Target, a DUF2750 domain-containing protein from Bacteroidota: MSKLNFEKMGDNERYAFLIESAVKNREIWLLKATEGMYAMLEDDNGNQYIPVWPEMKAAADYANDGWEDYTTDRMGIGEYLEWMNELDEDKILVAAFPITGKPIIPINPKVIKEHISNEMNAD

Starting binder, a nanobody: QVQLVESGGGLVRTGGSLRLSCAASGSDSRFYFAKWYRQAPGLQREWIATIARSGKTFYASSVEGRFTGSRENEETVYLYLNNLEPEDTAVYYCEVLARRSLRFYWGQGTQVTVSS

Predicted structure:
């Protein structure tokens, strides 16, 4: 149902939905291995991305498509913004709302932080 | 790797205070953030606080105003538990995200028991 609706969204729509949902719900979702690592995606050039989702179900649906030893992990939006300050220094990127079978939507940690912050302060 | 040790738990009367500490050591002992959780018998583990590398803190509503987190340095955080109630009785755990490996580490927990 909502999984199919997300698969029909273009990249810009998924990204906007991610930002809007993160601000509305004051949370962002990740995948975490039982043995204690966040999920990492890698592109053909070796760039590393930490994937994030707007909702628990979207993250869980992704995990069911080949990441079955990972479970959903909620992070409060304030905590996430603090963490993004550090990831840029370590050259780790963000994969915004990945869908199995679609290309990664790559985002710099400082850029997604700015976009979330701007949405929080929209006026 | 990383060894993470919680300490400072104990038996205290209602209204009392404790300071918990969480200290990392080893080859990857510097961490991005630390989270405090607690688990009472028969209940699910509950997030209660996050201490960012910057020292900024975030709290669950159940403890806000009574508990205060702080960060001493890149390897050590504290959780000050004030105005303790019997409902705060639990094992308290610290979880850290190690900076180099991006791995999570947990301590073995420290017991807090609040008596009437």
């Amino acid at each position: 149902m909502s999984k199919l609706n997300f698969e029909k969204m273009g990249d810009n729509e998924r990204y906007a939905f991610l930002i809007e949902s993160a601000v509305k719900n004051r949370e962002i979702w990740l995948l975490k291995a039982t043995e204690g690592m966040y999920a990492m995606l890698e592109d053909d050039n070796g760039n590393q991305y930490i994937p994030v989702w707007p909702e628990m179900k979207a993250a869980a649906d992704y995990a069911n498509d080949g990441w079955e030893d990972y479970t959903t992990d909620r992070m409060g939006i304030g905590e996430y913004l603090e963490w993004m300050n550090e990831l840029d220094e370590d050259k780790i990127l963000v994969a915004a709302f990945p869908i199995t079978g679609k290309p990664i939507i790559p985002i710099n940690p400082k850029v997604i932080k700015e976009h979330i912050s701007n949405e929080m302060n929209a006026d | 790797q990383v060894q993470l040790v919680e300490s400072g738990g104990g038996l205290v009367r209602t209204g009392g205070s404790l300071r918990l500490s969480c200290a990392a050591s080893g080859s990857d002992s510097r961490f991005y953030f630390a989270k405090w959780y607690r688990q009472a018998p028969g209940l699910q583990r509950e997030w209660i606080a996050t201490i960012a590398r910057s020292g900024k803190t975030f709290y669950a509503s159940s403890v806000e105003g009574r508990f205060t987190g702080s960060r001493e340095n890149e390897e050590t955080v504290y959780l000050y538990l004030n105005n303790l109630e019997p409902e705060d009785t639990a094992v308290y755990y610290c979880e850290v995200l190690a900076r180099r490996s991006l791995r999570f580490y947990w301590g073995q927990g420290t017991q807090v028991t609040v008596s009437s």

The site combines an acidic helical face of the target (E79, E82, E86, E89, D90), a hydrophobic patch (Y38, M40, I50, W83, L87, I92) and a strand region around K32 and G36. The binder's CDR1 and CDR2 mainly meet the helical face, while CDR3 reaches all three areas. Numbering is sequential along each chain, not by an antibody scheme. All structures and binding outcomes here are predictions, with no measurements behind them.

Status of R53P with R99W: predicted affinity falls far below that of the starting design, the current lead. Binder R53 lay against target E86, and R99 formed salt bridges with E89 and D90. The mutant cannot be placed reliably, so its contacts are unknown. Removing positive charge beside an acidic helix is a plausible cost, as is a proline constraining CDR2.

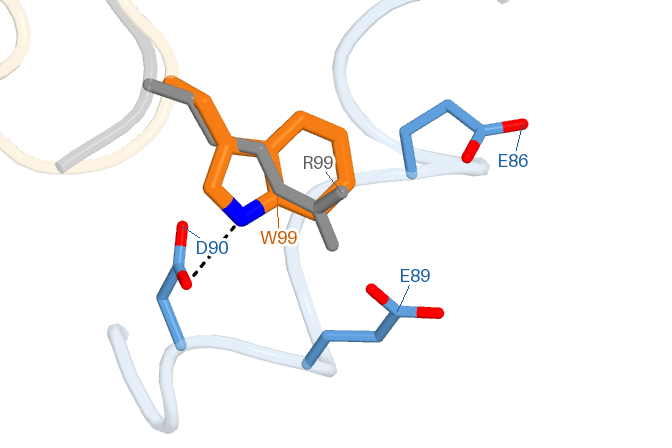
R99W beside target E86, E89 and D90, with the old side chain gray, the new one orange and target residues blue. Throughout, dashed lines are the polar contacts of just the one model drawn; the text follows the consensus of the predictions, so the two can differ.

The F58Y, L102F mutant is built from the current lead and is predicted to be the weaker binder. Y58 adds a hydrogen bond to the target's G78 backbone but gives up contact with E82. L102 touched target M40 and I92, and F102 also reaches I50, W83 and L87. The fuller packing does not explain the loss, and neither change is tested alone.

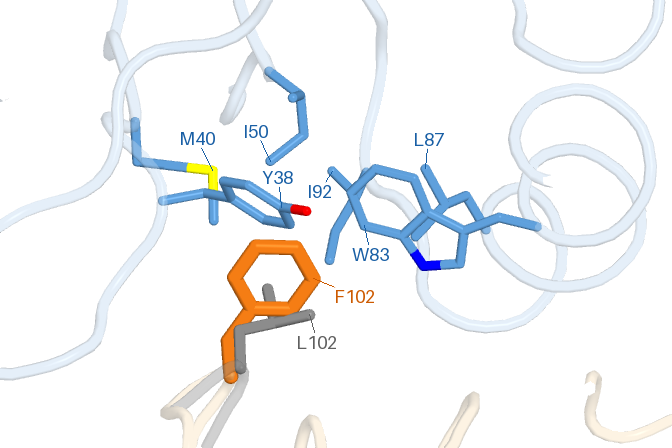
L102F among target Y38, M40, I50, W83, L87 and I92.

After S29A, A52G and K56S, the binder is expected to hold the target more loosely than the current lead does. Position 29 makes no lasting contact either way. A52 and K56 both rested against target E82, which their smaller replacements only graze. Binder F58 also loses E82, so thinner packing there may outweigh a new backbone hydrogen bond from binder S54.

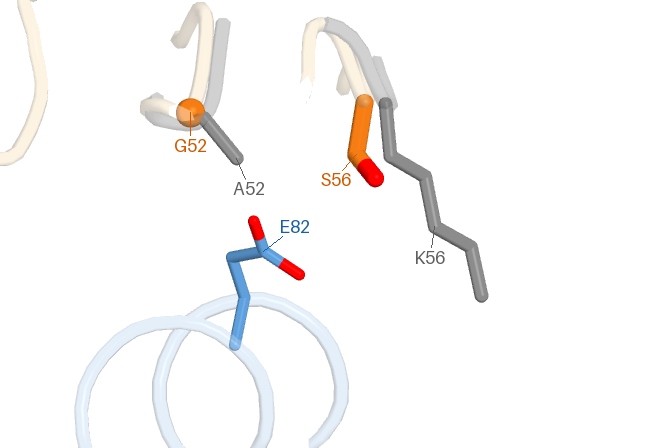
A52G and K56S next to target E82.

Swapped into the current lead, R30G boosts predicted binding and is carried forward. Neither arginine nor glycine keeps a steady contact with the target, but nearby binder Y32 now also packs against target D90. The effect is probably indirect, with glycine perhaps letting CDR1 settle more comfortably.

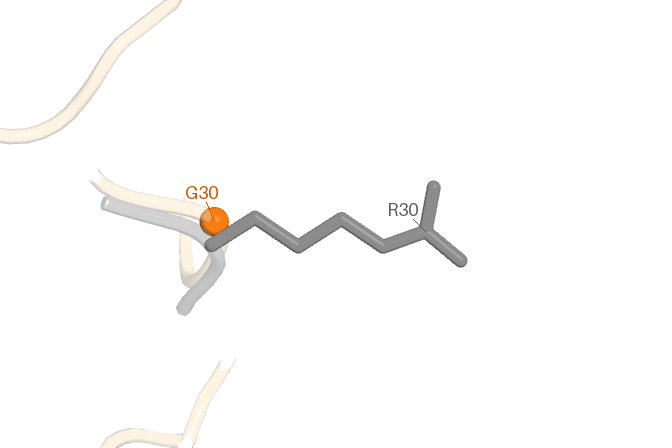
R30G, with no target residue close enough to draw.

Status of Y32L: predicted affinity drops relative to the current lead. The binder's tyrosine lay across target W83, E86, L87 and D90 and hydrogen-bonded to D90. Leucine only brushes the first three, and binder R99 loses its salt bridges to E89 and D90. A long ring with a polar tip seems to suit this partly greasy, partly acidic spot, and may also help position R99.

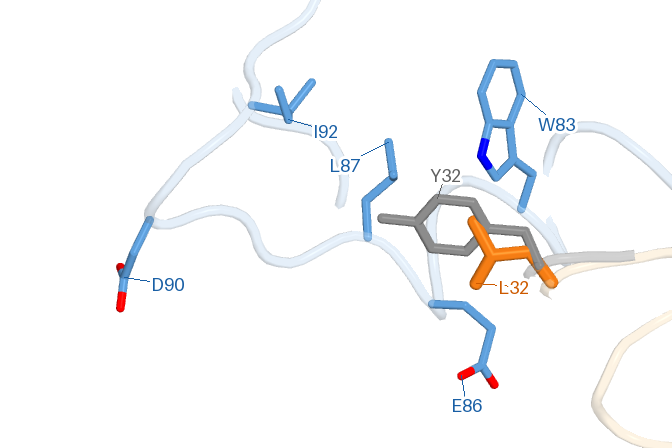
Y32L facing target W83, E86, L87, D90 and I92.

The F104Q mutant, built from the current lead, is the weaker binder in the model. Glutamine keeps phenylalanine's contacts with target K32, G36 and Y38, including the backbone hydrogen bond to G36, and adds hydrogen bonds to K32 and Y38. These may fail to repay the loss of a nonpolar ring, since polar groups must shed water to make them.

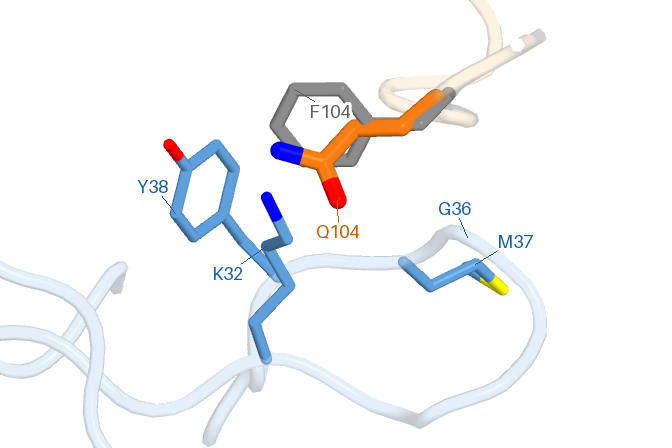
F104Q against target K32, G36, M37 and Y38.

After Y32M, R53L and F104Y, the modelled grip is far looser than the current lead's. M32 still touches target W83 and E86 but loses L87 and D90, and binder R99 also loses its bridge to D90. L53 stays against target E86 without the salt bridge that arginine makes in the lead. Y104 trades target Y38 for M37 and a hydrogen bond to the A33 backbone. The damage around D90 echoes Y32L, though any of the changes could contribute.

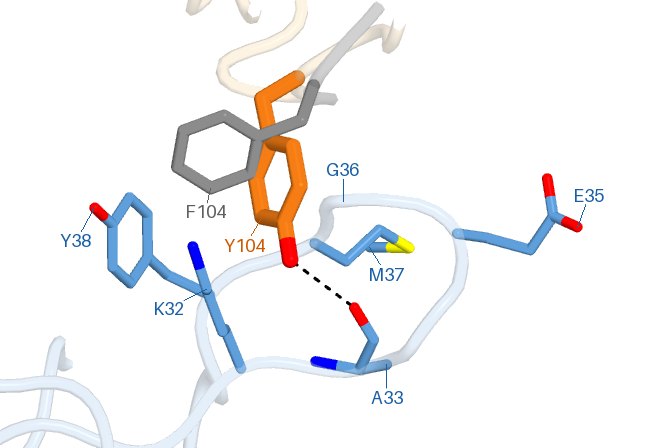
F104Y near target K32, A33, E35, G36, M37 and Y38.

On its own in the current lead, F104H impairs predicted binding. Histidine keeps the contacts with target K32, G36 and Y38 and adds a further hydrogen bond to the G36 backbone, while binder L102 slips off target I92. As with glutamine, extra polarity appears to be a poor exchange for phenylalanine.

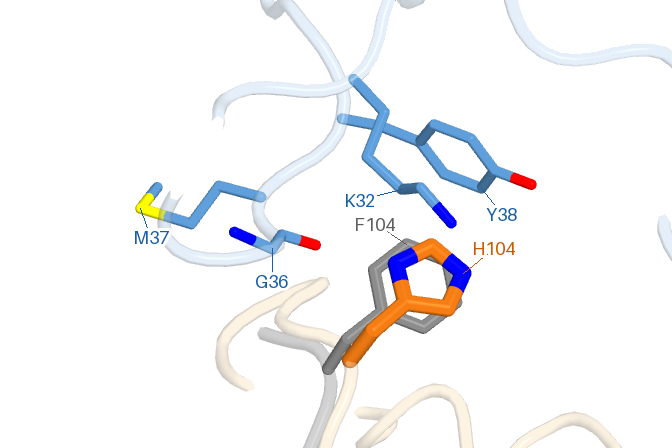
F104H beside target K32, G36, M37 and Y38.

Status of R53Y, K56S and L102F: predicted affinity improves, and this mutant becomes the current lead. Y53 lies against target E86 without arginine's salt bridge, and S56 hydrogen-bonds to E82, where lysine only packed. L102 touched just I92 in the previous lead, whereas F102 spans target M40, I50, W83 and I92. Better filling of this hydrophobic patch is an attractive explanation, but L102F and K56S each appeared in a losing mutant, so the credit belongs to the combination.

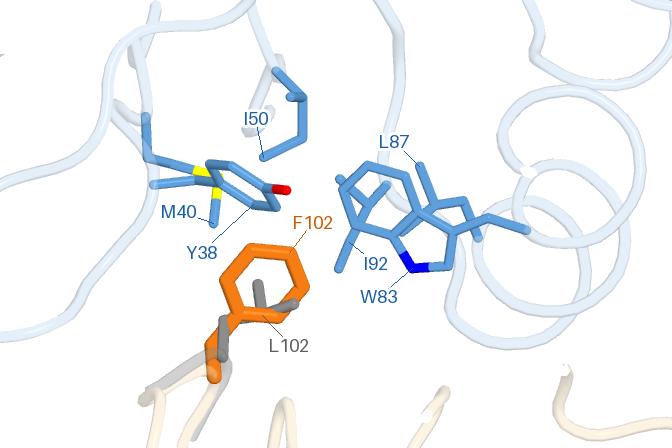
L102F at the patch formed by target Y38, M40, I50, W83, L87 and I92.

Built from the current lead, the T50Y, F58W mutant is predicted to be the stronger binder, and both changes are kept. Y50 retains contact with target E79 but loses threonine's hydrogen bond. W58 covers target G78, E79 and E82, as phenylalanine did, and binder S56 largely lets go of E82. With hydrogen bonds lost, the gain may come from broader rings covering the helix and the carbon stems of its glutamates.

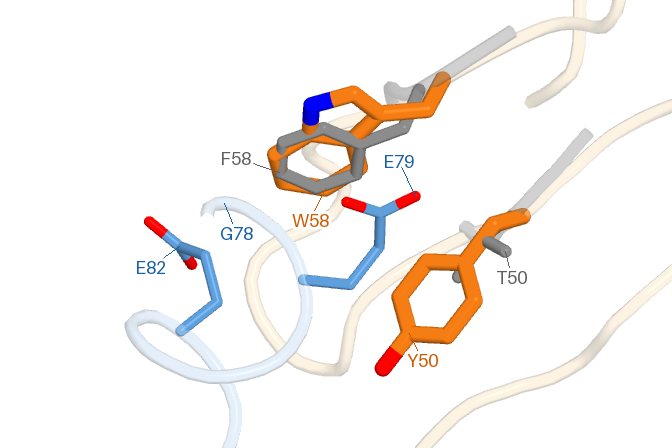
T50Y and F58W over target G78, E79 and E82.

After Y32R, K35R and W58Y, the binder is expected to hold on less tightly than the current lead. R32 forms salt bridges with target E86 and D90 but abandons W83 and L87, and binder R99 loses E86 and E89. Binder K35 only skimmed target D73. R35 bridges to it and hydrogen-bonds to Y38 and the R74 backbone, but brings its charge near the target's positive K32. Y58 keeps tryptophan's partners and adds a hydrogen bond to E82. Lost packing and charge repulsion may outweigh the new polar links.

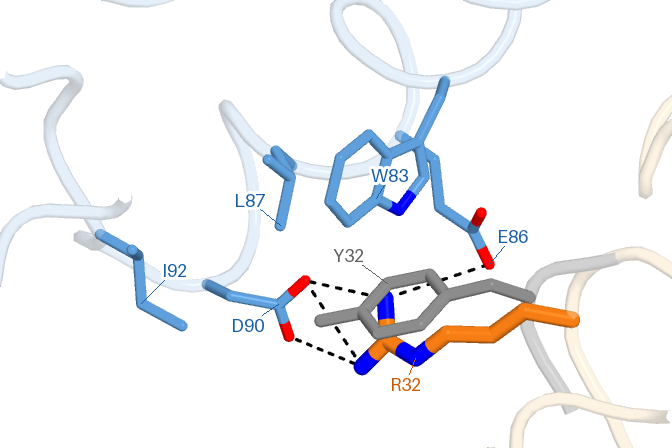
Y32R with target W83, E86, L87, D90 and I92.

Swapped into the current lead together, W58Q, E95Y and F102I severely impair predicted binding. No dependable bound arrangement emerges. The changes remove the binder's ring over target G78, E79 and E82, its salt bridge to K32 and its ring in the hydrophobic patch. Any of these losses could matter.

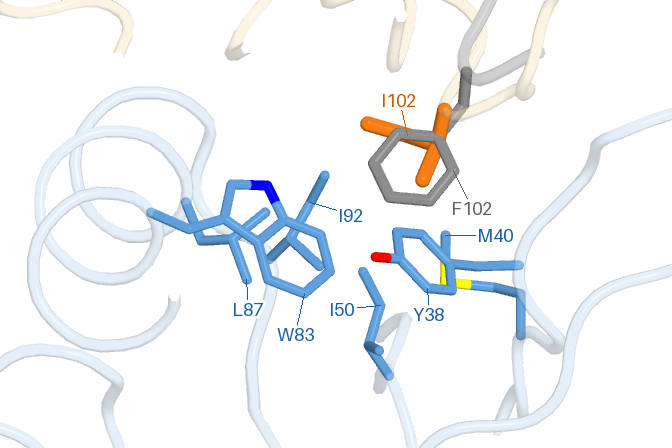
F102I among target Y38, M40, I50, W83, L87 and I92.

Status of Y50I, R99E and F104H: predicted affinity is greatly diminished versus the current lead. The mutant's position on the target is uncertain. Y50I removes the ring against target E79, and F104H has already fared poorly alone. R99E puts a negative charge where arginine paired with target E89 and D90, so repulsion is likely.

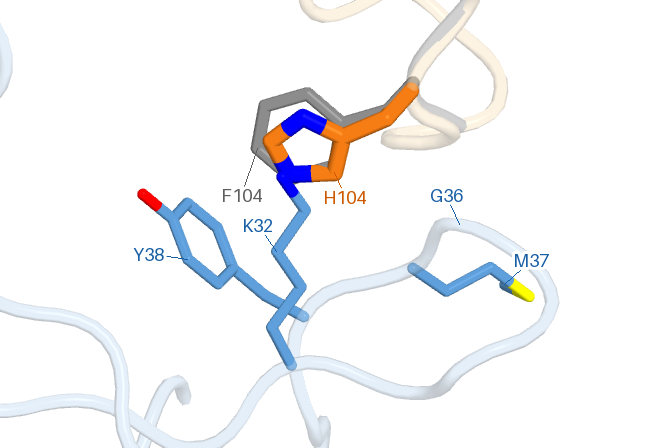
F104H by target K32, G36, M37 and Y38, with the mutant laid onto the earlier design's pose.

The Y50R, S56R mutant, made from the current lead, is computed to be much the weaker binder. Y50 rested on target E79 and S56 hardly reached E82, and the arginines form salt bridges with those respective glutamates. Elsewhere, binder Y32 loses target L87, F33 loses W83 and F104 loses M37, although F102 gains a backbone hydrogen bond to Y38. The charge pairs may come at the price of hydrophobic fit.

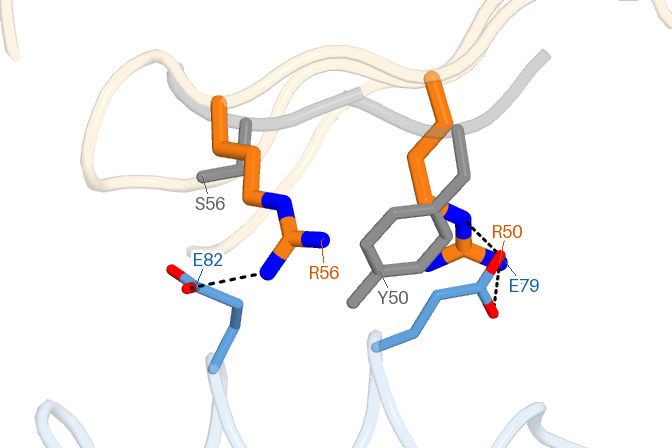
Y50R and S56R opposite target E79 and E82.

After A52K and W58Q, the predicted hold is far looser than the current lead's. The model finds no trustworthy placement. A52 sat directly against target E82, where lysine may be too bulky despite its favorable charge, and glutamine lacks the broad surface that W58 laid over G78, E79 and E82.

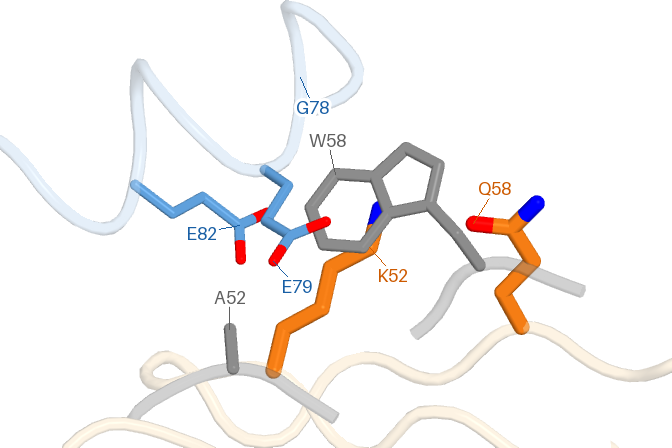
A52K and W58Q near target G78, E79 and E82.

Introduced into the current lead, Y32F and F102W sharply reduce predicted binding. The new contacts cannot be read, because the mutant's docking is unreliable. Y32F removes the hydroxyl that bonded to target D90, and tryptophan may overfill the space that F102 occupied among Y38, M40, I50, W83 and I92.

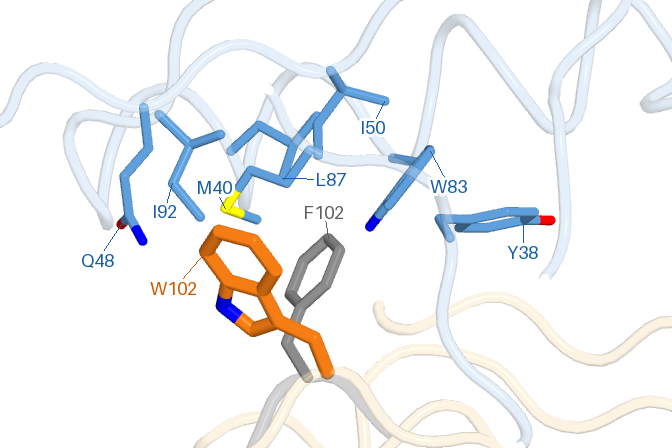
F102W by target Y38, M40, Q48, I50, W83, L87 and I92, with the mutant laid onto the earlier design's pose.

The best design overall carries R30G, T50Y, R53Y, K56S, F58W and L102F. Its interface is modelled with confidence, and it is predicted to bind far better than the start.

Final sequence: QVQLVESGGGLVRTGGSLRLSCAASGSDSGFYFAKWYRQAPGLQREWIAYIAYSGSTWYASSVEGRFTGSRENEETVYLYLNNLEPEDTAVYYCEVLARRSFRFYWGQGTQVTVSS

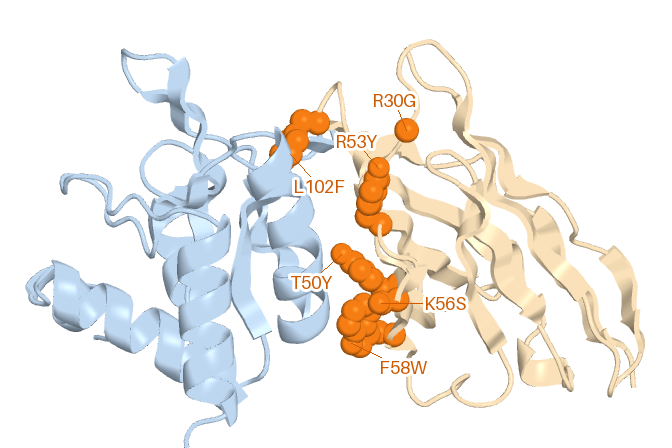
The final complex, with the target pale blue, the binder pale orange and side chains that differ from the start as orange spheres.

For this target, the predictions favor aromatic coverage with selected polar anchors. The clearest preferences, from single changes, are binder Y32 between target W83 and D90, F104 beside target G36 and Y38, and glycine over arginine at binder position 30. Supported only in combination are binder F102 in the hydrophobic patch and Y50, Y53 and W58 along the acidic helix. The best design also keeps a small A52 against target E82, binder F33 and L97 against target W83, and salt bridges from binder R99 to target E89 and D90 and from binder E95 to target K32.

The predictions argue against replacing Y32, making position 104 polar or stripping the charge from R99, although the last is never tested alone. They also discourage adding positive residues simply because the site is acidic. Mutants that trade a well-seated ring for extra salt bridges or hydrogen bonds repeatedly fare worse.